Engineer: What surface does this nanobody cover on its target, a GOLD domain-containing protein from Flavobacteriaceae?

The target sequence: MKSISLIALFTLHLSFTACKTDDTPNDIICTLEYVYGLNVTLIDATNSNKITEDITVVATDGNYEEILTLGVDSFFGAGERAGTYTITITSANYQTYVSNPIELDANECHVIPKVIEITLQPI

The starting binder: QWQLVESGGGLVQAGGSLRLSCTASGFTVSNVLMGWYRQTAGNEREWVAFIFGGGRTSYADSVKGRFTISRDNAKNTVYLQMNSLKPEDTAVYYCAAAIPGIPEPSWGQGTPVTVSS

Backbone model:
Amino acid sequence: MKSISLIALFTLHLSFTACKTDDTPNDIICTLEYVYGLNVTLIDATNSNKITEDITVVATDGNYEEILTLGVDSFFGAGERAGTYTITITSANYQTYVSNPIELDANECHVIPKVIEITLQPI
Amino acid sequence: QWQLVESGGGLVQAGGSLRLSCTASGFTVSNVLMGWYRQTAGNEREWVAFIFGGGRTSYADSVKGRFTISRDNAKNTVYLQMNSLKPEDTAVYYCAAAIPGIPEPSWGQGTPVTVSS
Repeated sequence: MKSISLIALFTLHLSFTACKTDDTPNDIICTLEYVYGLNVTLIDATNSNKITEDITVVATDGNYEEILTLGVDSFFGAGERAGTYTITITSANYQTYVSNPIELDANECHVIPKVIEITLQPI
Repeated sequence: QWQLVESGGGLVQAGGSLRLSCTASGFTVSNVLMGWYRQTAGNEREWVAFIFGGGRTSYADSVKGRFTISRDNAKNTVYLQMNSLKPEDTAVYYCAAAIPGIPEPSWGQGTPVTVSS
């Protein structure tokens, strides 16, 4: 047992890193869960309603391509896969949308989720 | 149904090398989070390394520069190459996977590694 829990080290000092409070040096605990990297909510530009039907959301990173999966009211993908993604959205009811590149990063344990809201223009 | 089977453990001299293998069945290793953990008696499992979708890797500080995780998609297998082994690396090594839509992690049965001084 080499680790000494110095949980208070950062809570009593001004922290040097964003979102850190305390650390346990050398004791990175990675949970074994599947974390989605992209969480995309689509909004109708004319009425501000969420769009969940009759729509296809594709994320690409070079040769990698994935159709995002609808959850409750948002689209999810890029699970545990960092990269530079372009999102392309197609629909019979909305103008095609193509995003700027989205950098999806990871820490030692998981991808760092990006929560993205995209407003679509009706045809 | 899915299964993870580890192999490659054994007894090795300090300073030596060993390669662990983890072969999956029931799912494809290429699109999931795969990793290695290790456990000594009386302790919780300690994270060792991950390989992400797309091939990005990460390592615990205690093994950086000595261990390398890799994946062979054609064999549906993940490897842990362990170099410059130390007695402190003695443990049971477990392959693990986080699979989309499955709330519980998948674990292998473990492969013991003993590093003698």

Analyst: It covers loops around target L32 and Y34, E80, and A106 to H110, a mix of hydrophobic side chains, acids and exposed backbone. Numbering is sequential along each chain, with no antibody scheme. Every structure and outcome here is computed, and none has been checked by experiment.

Engineer: Step 1 puts L33Y and S58R in the binder. L33 rests on target E80, while S58 touches target E108 and hydrogen-bonds to its backbone. Which is predicted to bind more tightly, the variant or the start?

Analyst: The start, by far, so it remains the working design. The variant has no reliable pose. Either larger side chain might crowd the interface.

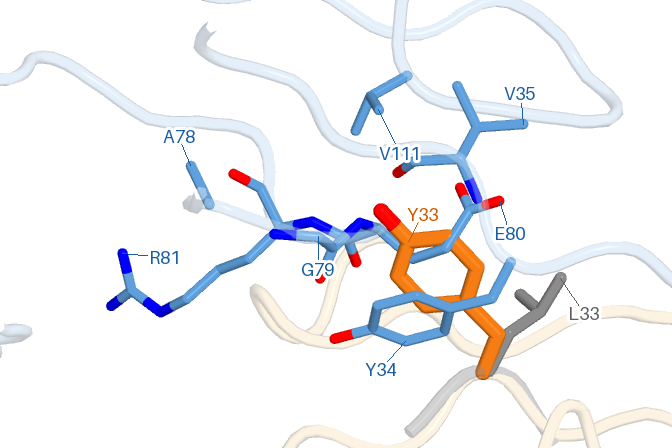
L33Y laid onto the earlier pose, with the old side chain gray, the new one orange and target residues, including Y34 and E80, blue. Only one of the repeated predictions is pictured each time, with dashes for its possible hydrogen bonds; some don't hold up in repeat predictions, and the text doesn't count them.

Engineer: Step 2 is V32A in CDR1 and P100M in CDR3. V32 grazes target Y34, and P100 packs against it. Would these mutations hurt the grip?

Analyst: No, they are predicted to improve it, and both enter the working design. Binder A32 still grazes target Y34, while M100 reaches both Y34 and Y36. Flexible methionine may cover the aromatic rings better, though neither mutation is tested alone.

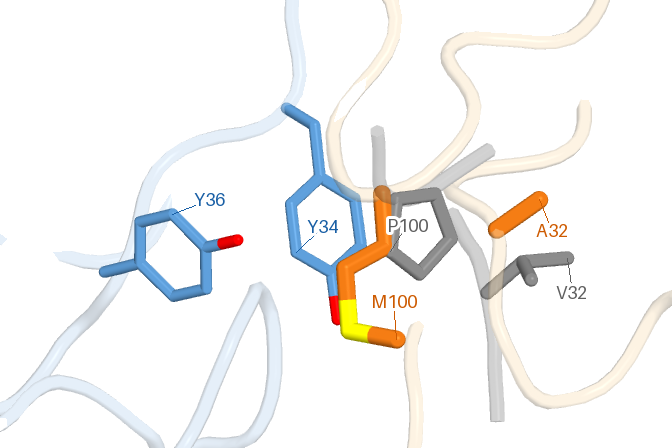
P100M and V32A with target Y34 and Y36.

Engineer: Step 3 is N31D and R56L. N31 now only brushes target Y34. R56, in CDR2, touches target A106 and hydrogen-bonds to the backbone there and at N107. True or false: the pair weakens binding.

Analyst: False, predicted binding strengthens, and both are kept. D31 still brushes target Y34. L56 loses the hydrogen bonds and skims target A82 and A106, while binder F52 gains packing on A106. Removing arginine may let that ring settle closer, but the credit can't be divided.

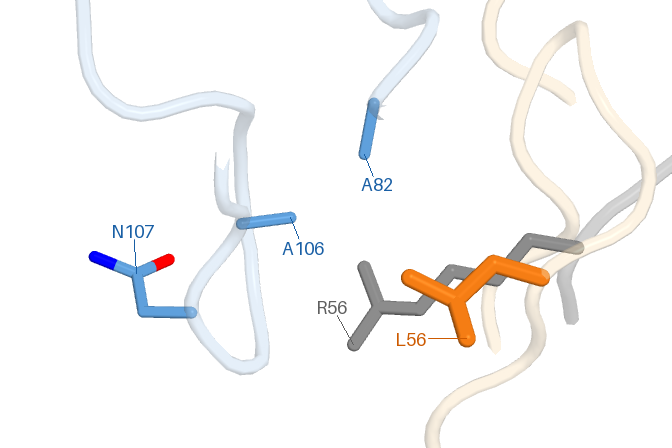
R56L with target A82, A106 and N107.

Engineer: Step 4 pairs L33Y with F50R. L33 touches target E80, and F50, in CDR2, lies against target C30, L32 and C109. I only have budget for improvements. Does this qualify?

Analyst: It doesn't; predicted binding falls steeply. Y33 touches target L32, E80 and H110. R50 makes a salt bridge to target E80 and a hydrogen bond to the C109 backbone, but leaves C30 and L32. Burying a charge in place of a hydrophobic ring may cost more than the new contacts repay, and the tyrosine may share the blame.

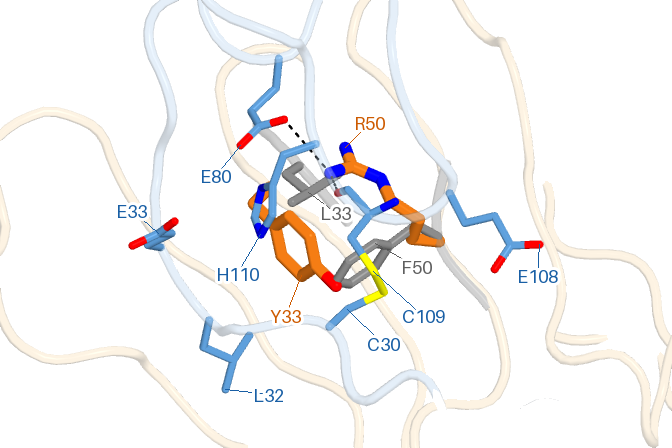
L33Y and F50R with target C30, L32, E80 and C109.

Engineer: Step 5 is D31V alone, where aspartate lightly touches target Y34. Which binds more tightly, this or the working design?

Analyst: Neither; the predictions look equivalent, so D31 stays. Valine makes the same faint contact, suggesting that this side chain is too peripheral to matter much.

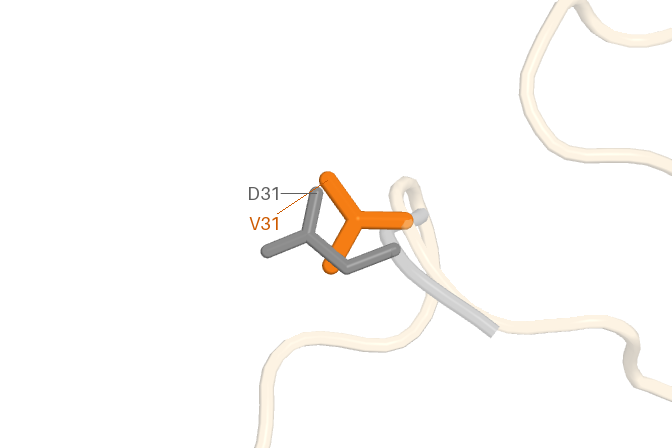
D31V, with no target residue close enough to draw.

Engineer: Step 6 is S58D and A97M. S58, in CDR2, bonds to the backbone of target E108, and A97, in CDR3, grazes target L32. Would the grip suffer?

Analyst: Yes, it is predicted to weaken greatly, with no dependable pose. Aspartate may be repelled by target E108, or methionine may not fit.

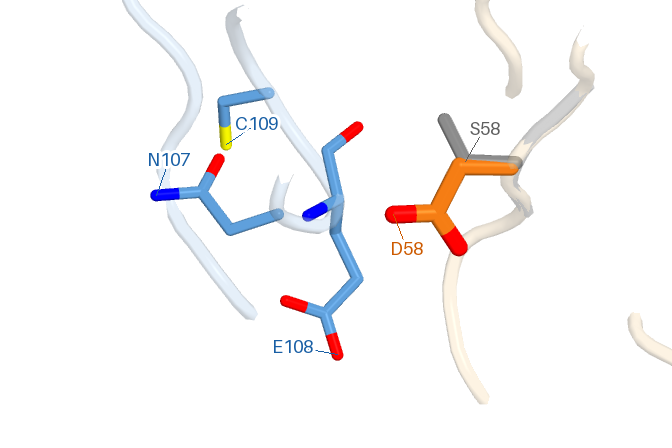
S58D laid onto the earlier pose, with target N107, E108 and C109.

Engineer: Step 7 is F52G and M100P. F52, in CDR2, sits against target E80, A106, C109 and H110, and M100 against target Y34 and Y36. True or false: this makes a weaker binder.

Analyst: True, far weaker as modelled. G52 hardly reaches target E80, and P100 keeps only target Y34. Losing a ring that bridges two target loops is a plausible cause, although both mutations remove contacts.

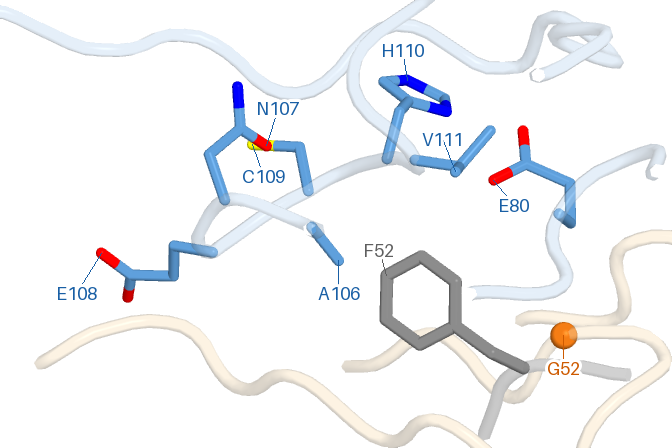
F52G with target E80, A106, C109 and H110.

Engineer: Step 8 is F52Y alone, changing that same ring between target E80 and H110. Does it earn a place in my budget?

Analyst: It doesn't; expected binding drops sharply, and no convincing pose emerges. Tyrosine adds only a hydroxyl, so I infer that the site lacks room or a bonding partner for it.

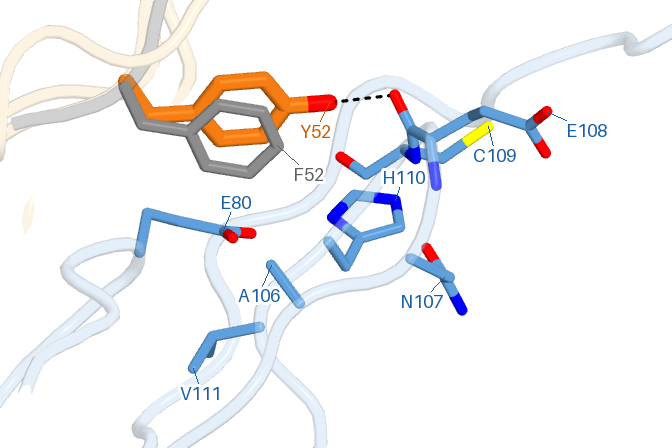
F52Y with target E80 and A106 through V111.

Engineer: Step 9 is F50M and A96L. F50 covers target C30, L32 and C109, and A96, in CDR3, also meets L32. Which holds on better, the variant or the working design?

Analyst: The working design, by a wide predicted margin. M50 keeps only target C30. L96 still meets target L32, but binder A98 loses its packing on target L32 and E33. Methionine may underfill the ring's space, or leucine may push CDR3 away.

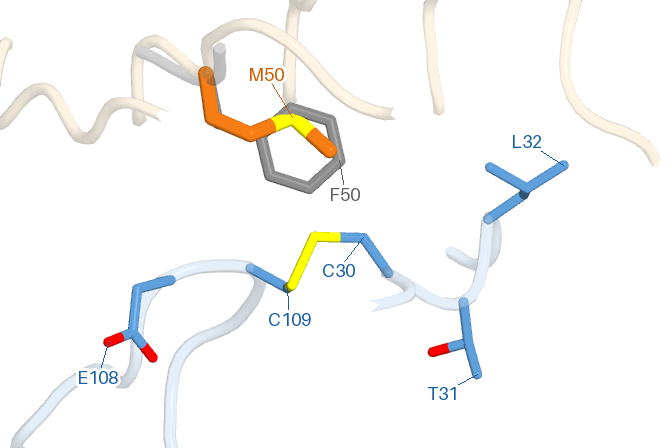
F50M with target C30, L32 and C109.

Engineer: Step 10 is G53T in CDR2. The glycine shares a backbone-to-backbone hydrogen bond with target E80. Would threonine hurt the grip?

Analyst: No, predicted binding improves, and T53 joins the working design. It keeps that bond, packs against target E80 and adds hydrogen bonds to the backbone of target G79 and E80. Its short hydroxyl-bearing side chain probably suits this exposed backbone, and as the only mutation it gets the credit.

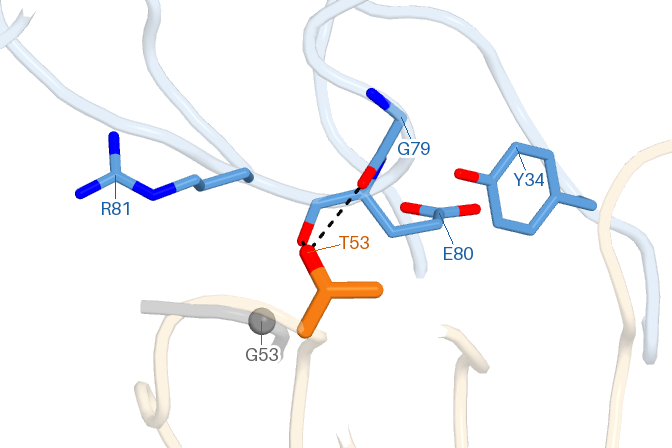
G53T with target G79, E80 and R81.

Engineer: Step 11 is M100Y and P105F, both in CDR3. M100 lies on target Y34 and Y36, and P105 on target L32. True or false: binding weakens.

Analyst: True, the predicted loss is large, and the pose is uncertain. The rings may be too bulky, or losing proline may loosen the binder's loop.

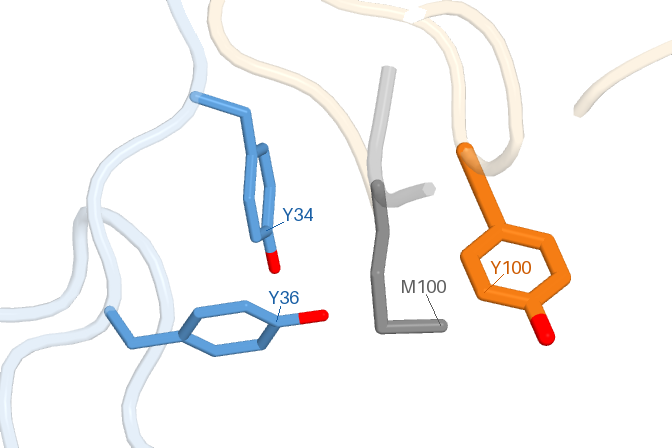
M100Y laid onto the earlier pose, with target Y34 and Y36.

Engineer: Step 12 is S58Y and A97L. S58 bonds to the target's E108 backbone, and A97 skims target L32. Is this an improvement I can spend on?

Analyst: No, computed binding is much worse, with no trustworthy pose. Tyrosine probably can't reproduce serine's close hydrogen bond, and leucine may crowd the base of CDR3.

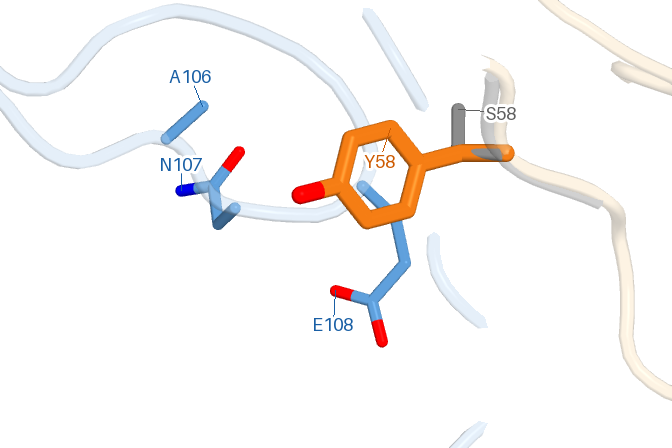
S58Y with target A106, N107 and E108.

Engineer: Step 13 combines F52S with A97L. F52 bridges target E80 and the loop around C109, while A97 just reaches target L32. Does the variant or the working design bind more tightly?

Analyst: The working design is predicted to be far tighter. The variant finds no clear pose. Serine would likely leave the ring's space empty, but A97L also appears in the previous loss, so either could be responsible.

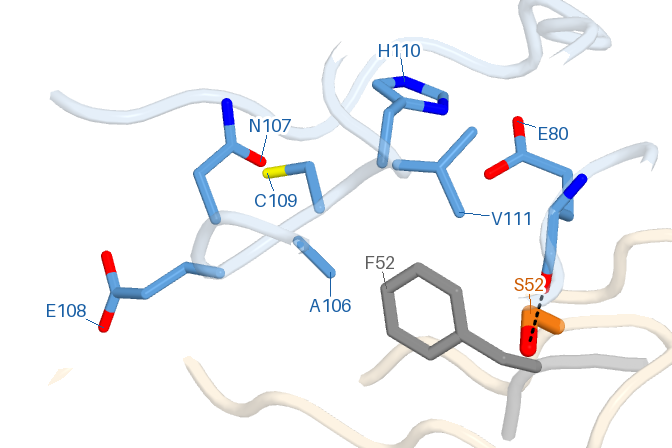
F52S with target E80, A106, C109 and H110.

Engineer: Step 14 tries F52N and A97F, starting from those same contacts. Would that loosen the hold?

Analyst: Yes, severely, in the prediction. N52 has no stable contact, F97 only grazes target L32, and the binder shifts. Binder W47 picks up target I29, but T53 loses its bond to target G79 and its backbone-to-backbone bond with E80, and A96 leaves target L32. The ring at binder position 52 may help position its neighbours, though F97 could also drive the shift.

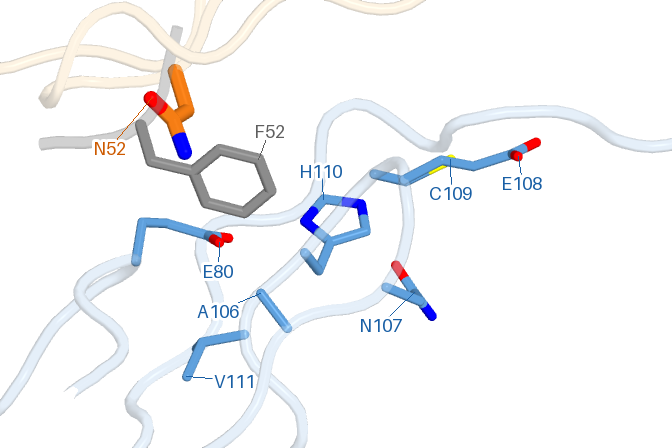
F52N with target E80 and A106 through V111.

Engineer: Step 15 is A97Y and A98F. A97 brushes target L32, and A98 nestles against target L32, E33 and Y34. True or false: the binder gets weaker.

Analyst: True, much weaker by prediction, and no pose is credible. Two aromatic rings probably overfill a stretch of CDR3 that runs close to the target.

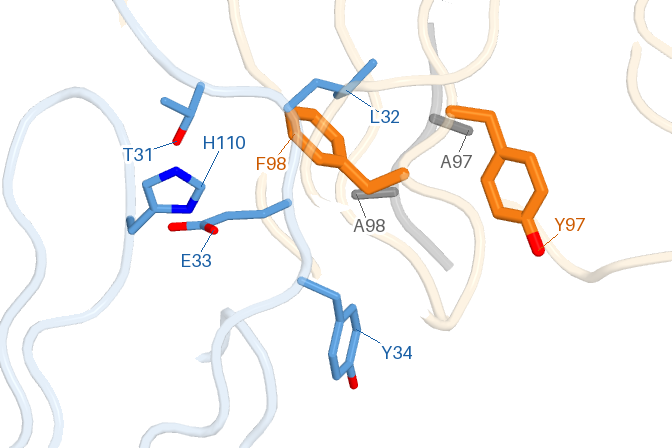
A98F and A97Y laid onto the earlier pose, with target L32, E33 and Y34.

Engineer: Step 16 is F52S and L56M. F52 contacts target E80, A106, C109 and H110, and L56 skims target A82. Does it qualify for the budget?

Analyst: It doesn't; modelled binding falls a long way. S52 scarcely meets target E80, and M56 has no lasting contact. The pose moves, giving binder K64 a salt bridge to target E108 but breaking T53's backbone-to-backbone bond with target E80. The missing ring seems the likelier cause, since L56 touches so little.

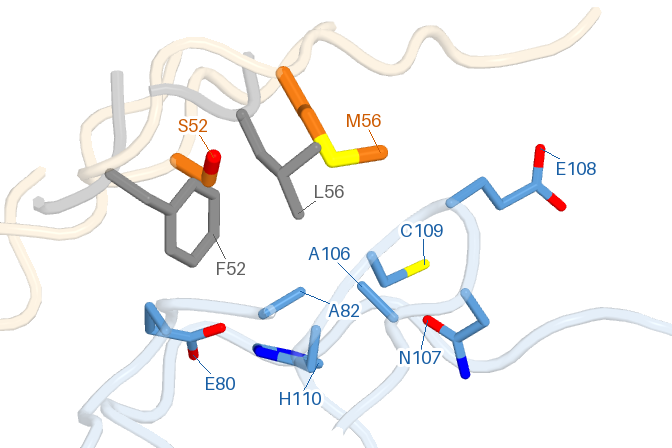
F52S and L56M with target E80, A82, A106 and H110.

Engineer: Step 17 is D31N and F52I. D31 grazes target Y34, and F52 spans the target's E80 and C109 loops. Which is tighter, this or the working design?

Analyst: The predictions strongly favor the working design, and the variant has no settled pose. Binder position 31 tolerates valine, so I suspect isoleucine, which is hydrophobic but branched where phenylalanine is flat.

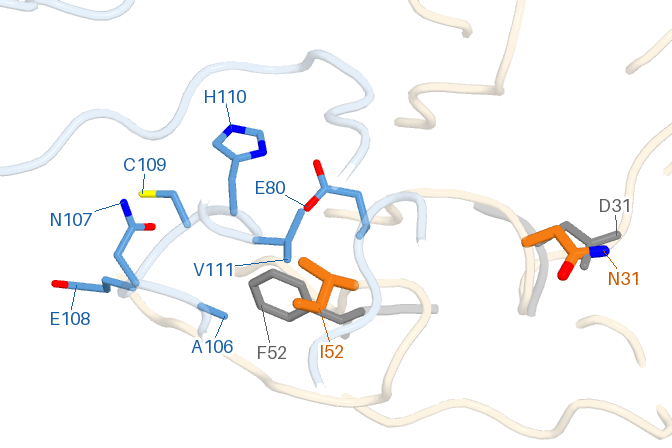
F52I and D31N with target E80, A106, C109 and H110.

Engineer: Step 18 is A98G and M100P. A98 touches target L32, E33 and Y34, and M100 covers target Y34 and Y36. Would these hurt the grip?

Analyst: No, binding is expected to hold steady, and the working design stays unchanged. G98 only brushes target L32 and Y34, and P100 loses target Y36, while binder D31 gains a backbone hydrogen bond to target Y34 that may compensate. This hints that F52G drives the loss in step 7.

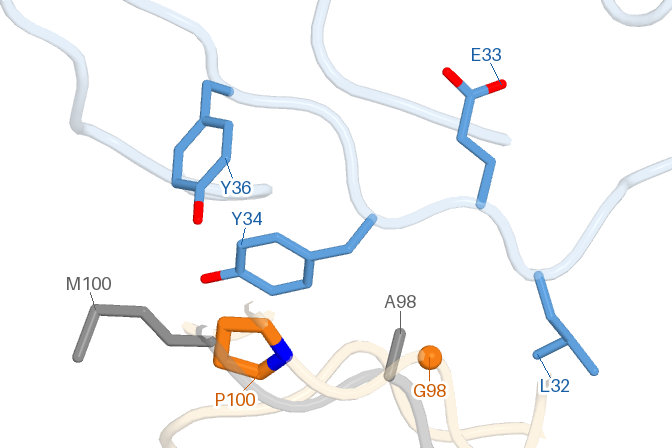
A98G and M100P with target L32, E33, Y34 and Y36.

Engineer: Which design is best overall?

Analyst: The one from step 10, carrying N31D, V32A, G53T, R56L and P100M. It is predicted to bind far better than the start, with a confidently modelled interface.

Its sequence: QWQLVESGGGLVQAGGSLRLSCTASGFTVSDALMGWYRQTAGNEREWVAFIFTGGLTSYADSVKGRFTISRDNAKNTVYLQMNSLKPEDTAVYYCAAAIMGIPEPSWGQGTPVTVSS

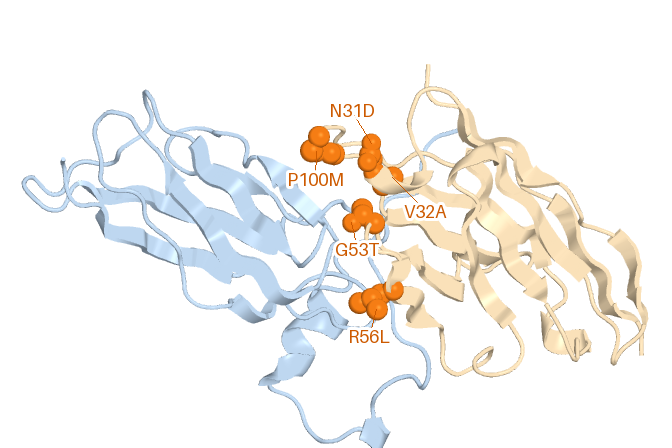
The final complex, with the target pale blue, the binder pale orange and side chains that differ from the start as orange spheres.

Engineer: So what does this target want from a binder?

Analyst: The predictions favor phenylalanine at binder position 52, between target E80 and the C109 loop. Every variant replacing it fares far worse, even with tyrosine. They also favor threonine at 53, bonding to the backbone of target G79 and E80.

The other preferences rest on paired mutations or contacts alone. Binder F50 and framework W47 provide aromatic cover around target C30, whose backbone bonds to binder Y37. Binder A96, A98, P105 and W107 surround target L32, and a small serine at 58 reaches the target's E108 backbone. Binder M100 suits target Y34 and Y36 but appears replaceable, position 31 is tolerant, and 56 needs no positive charge.

The predictions argue against bulk at binder positions 33, 58 and 96 to 98, against charge at 50 or 58, and against giving up the close aromatic packing of CDR2, even for a new salt bridge.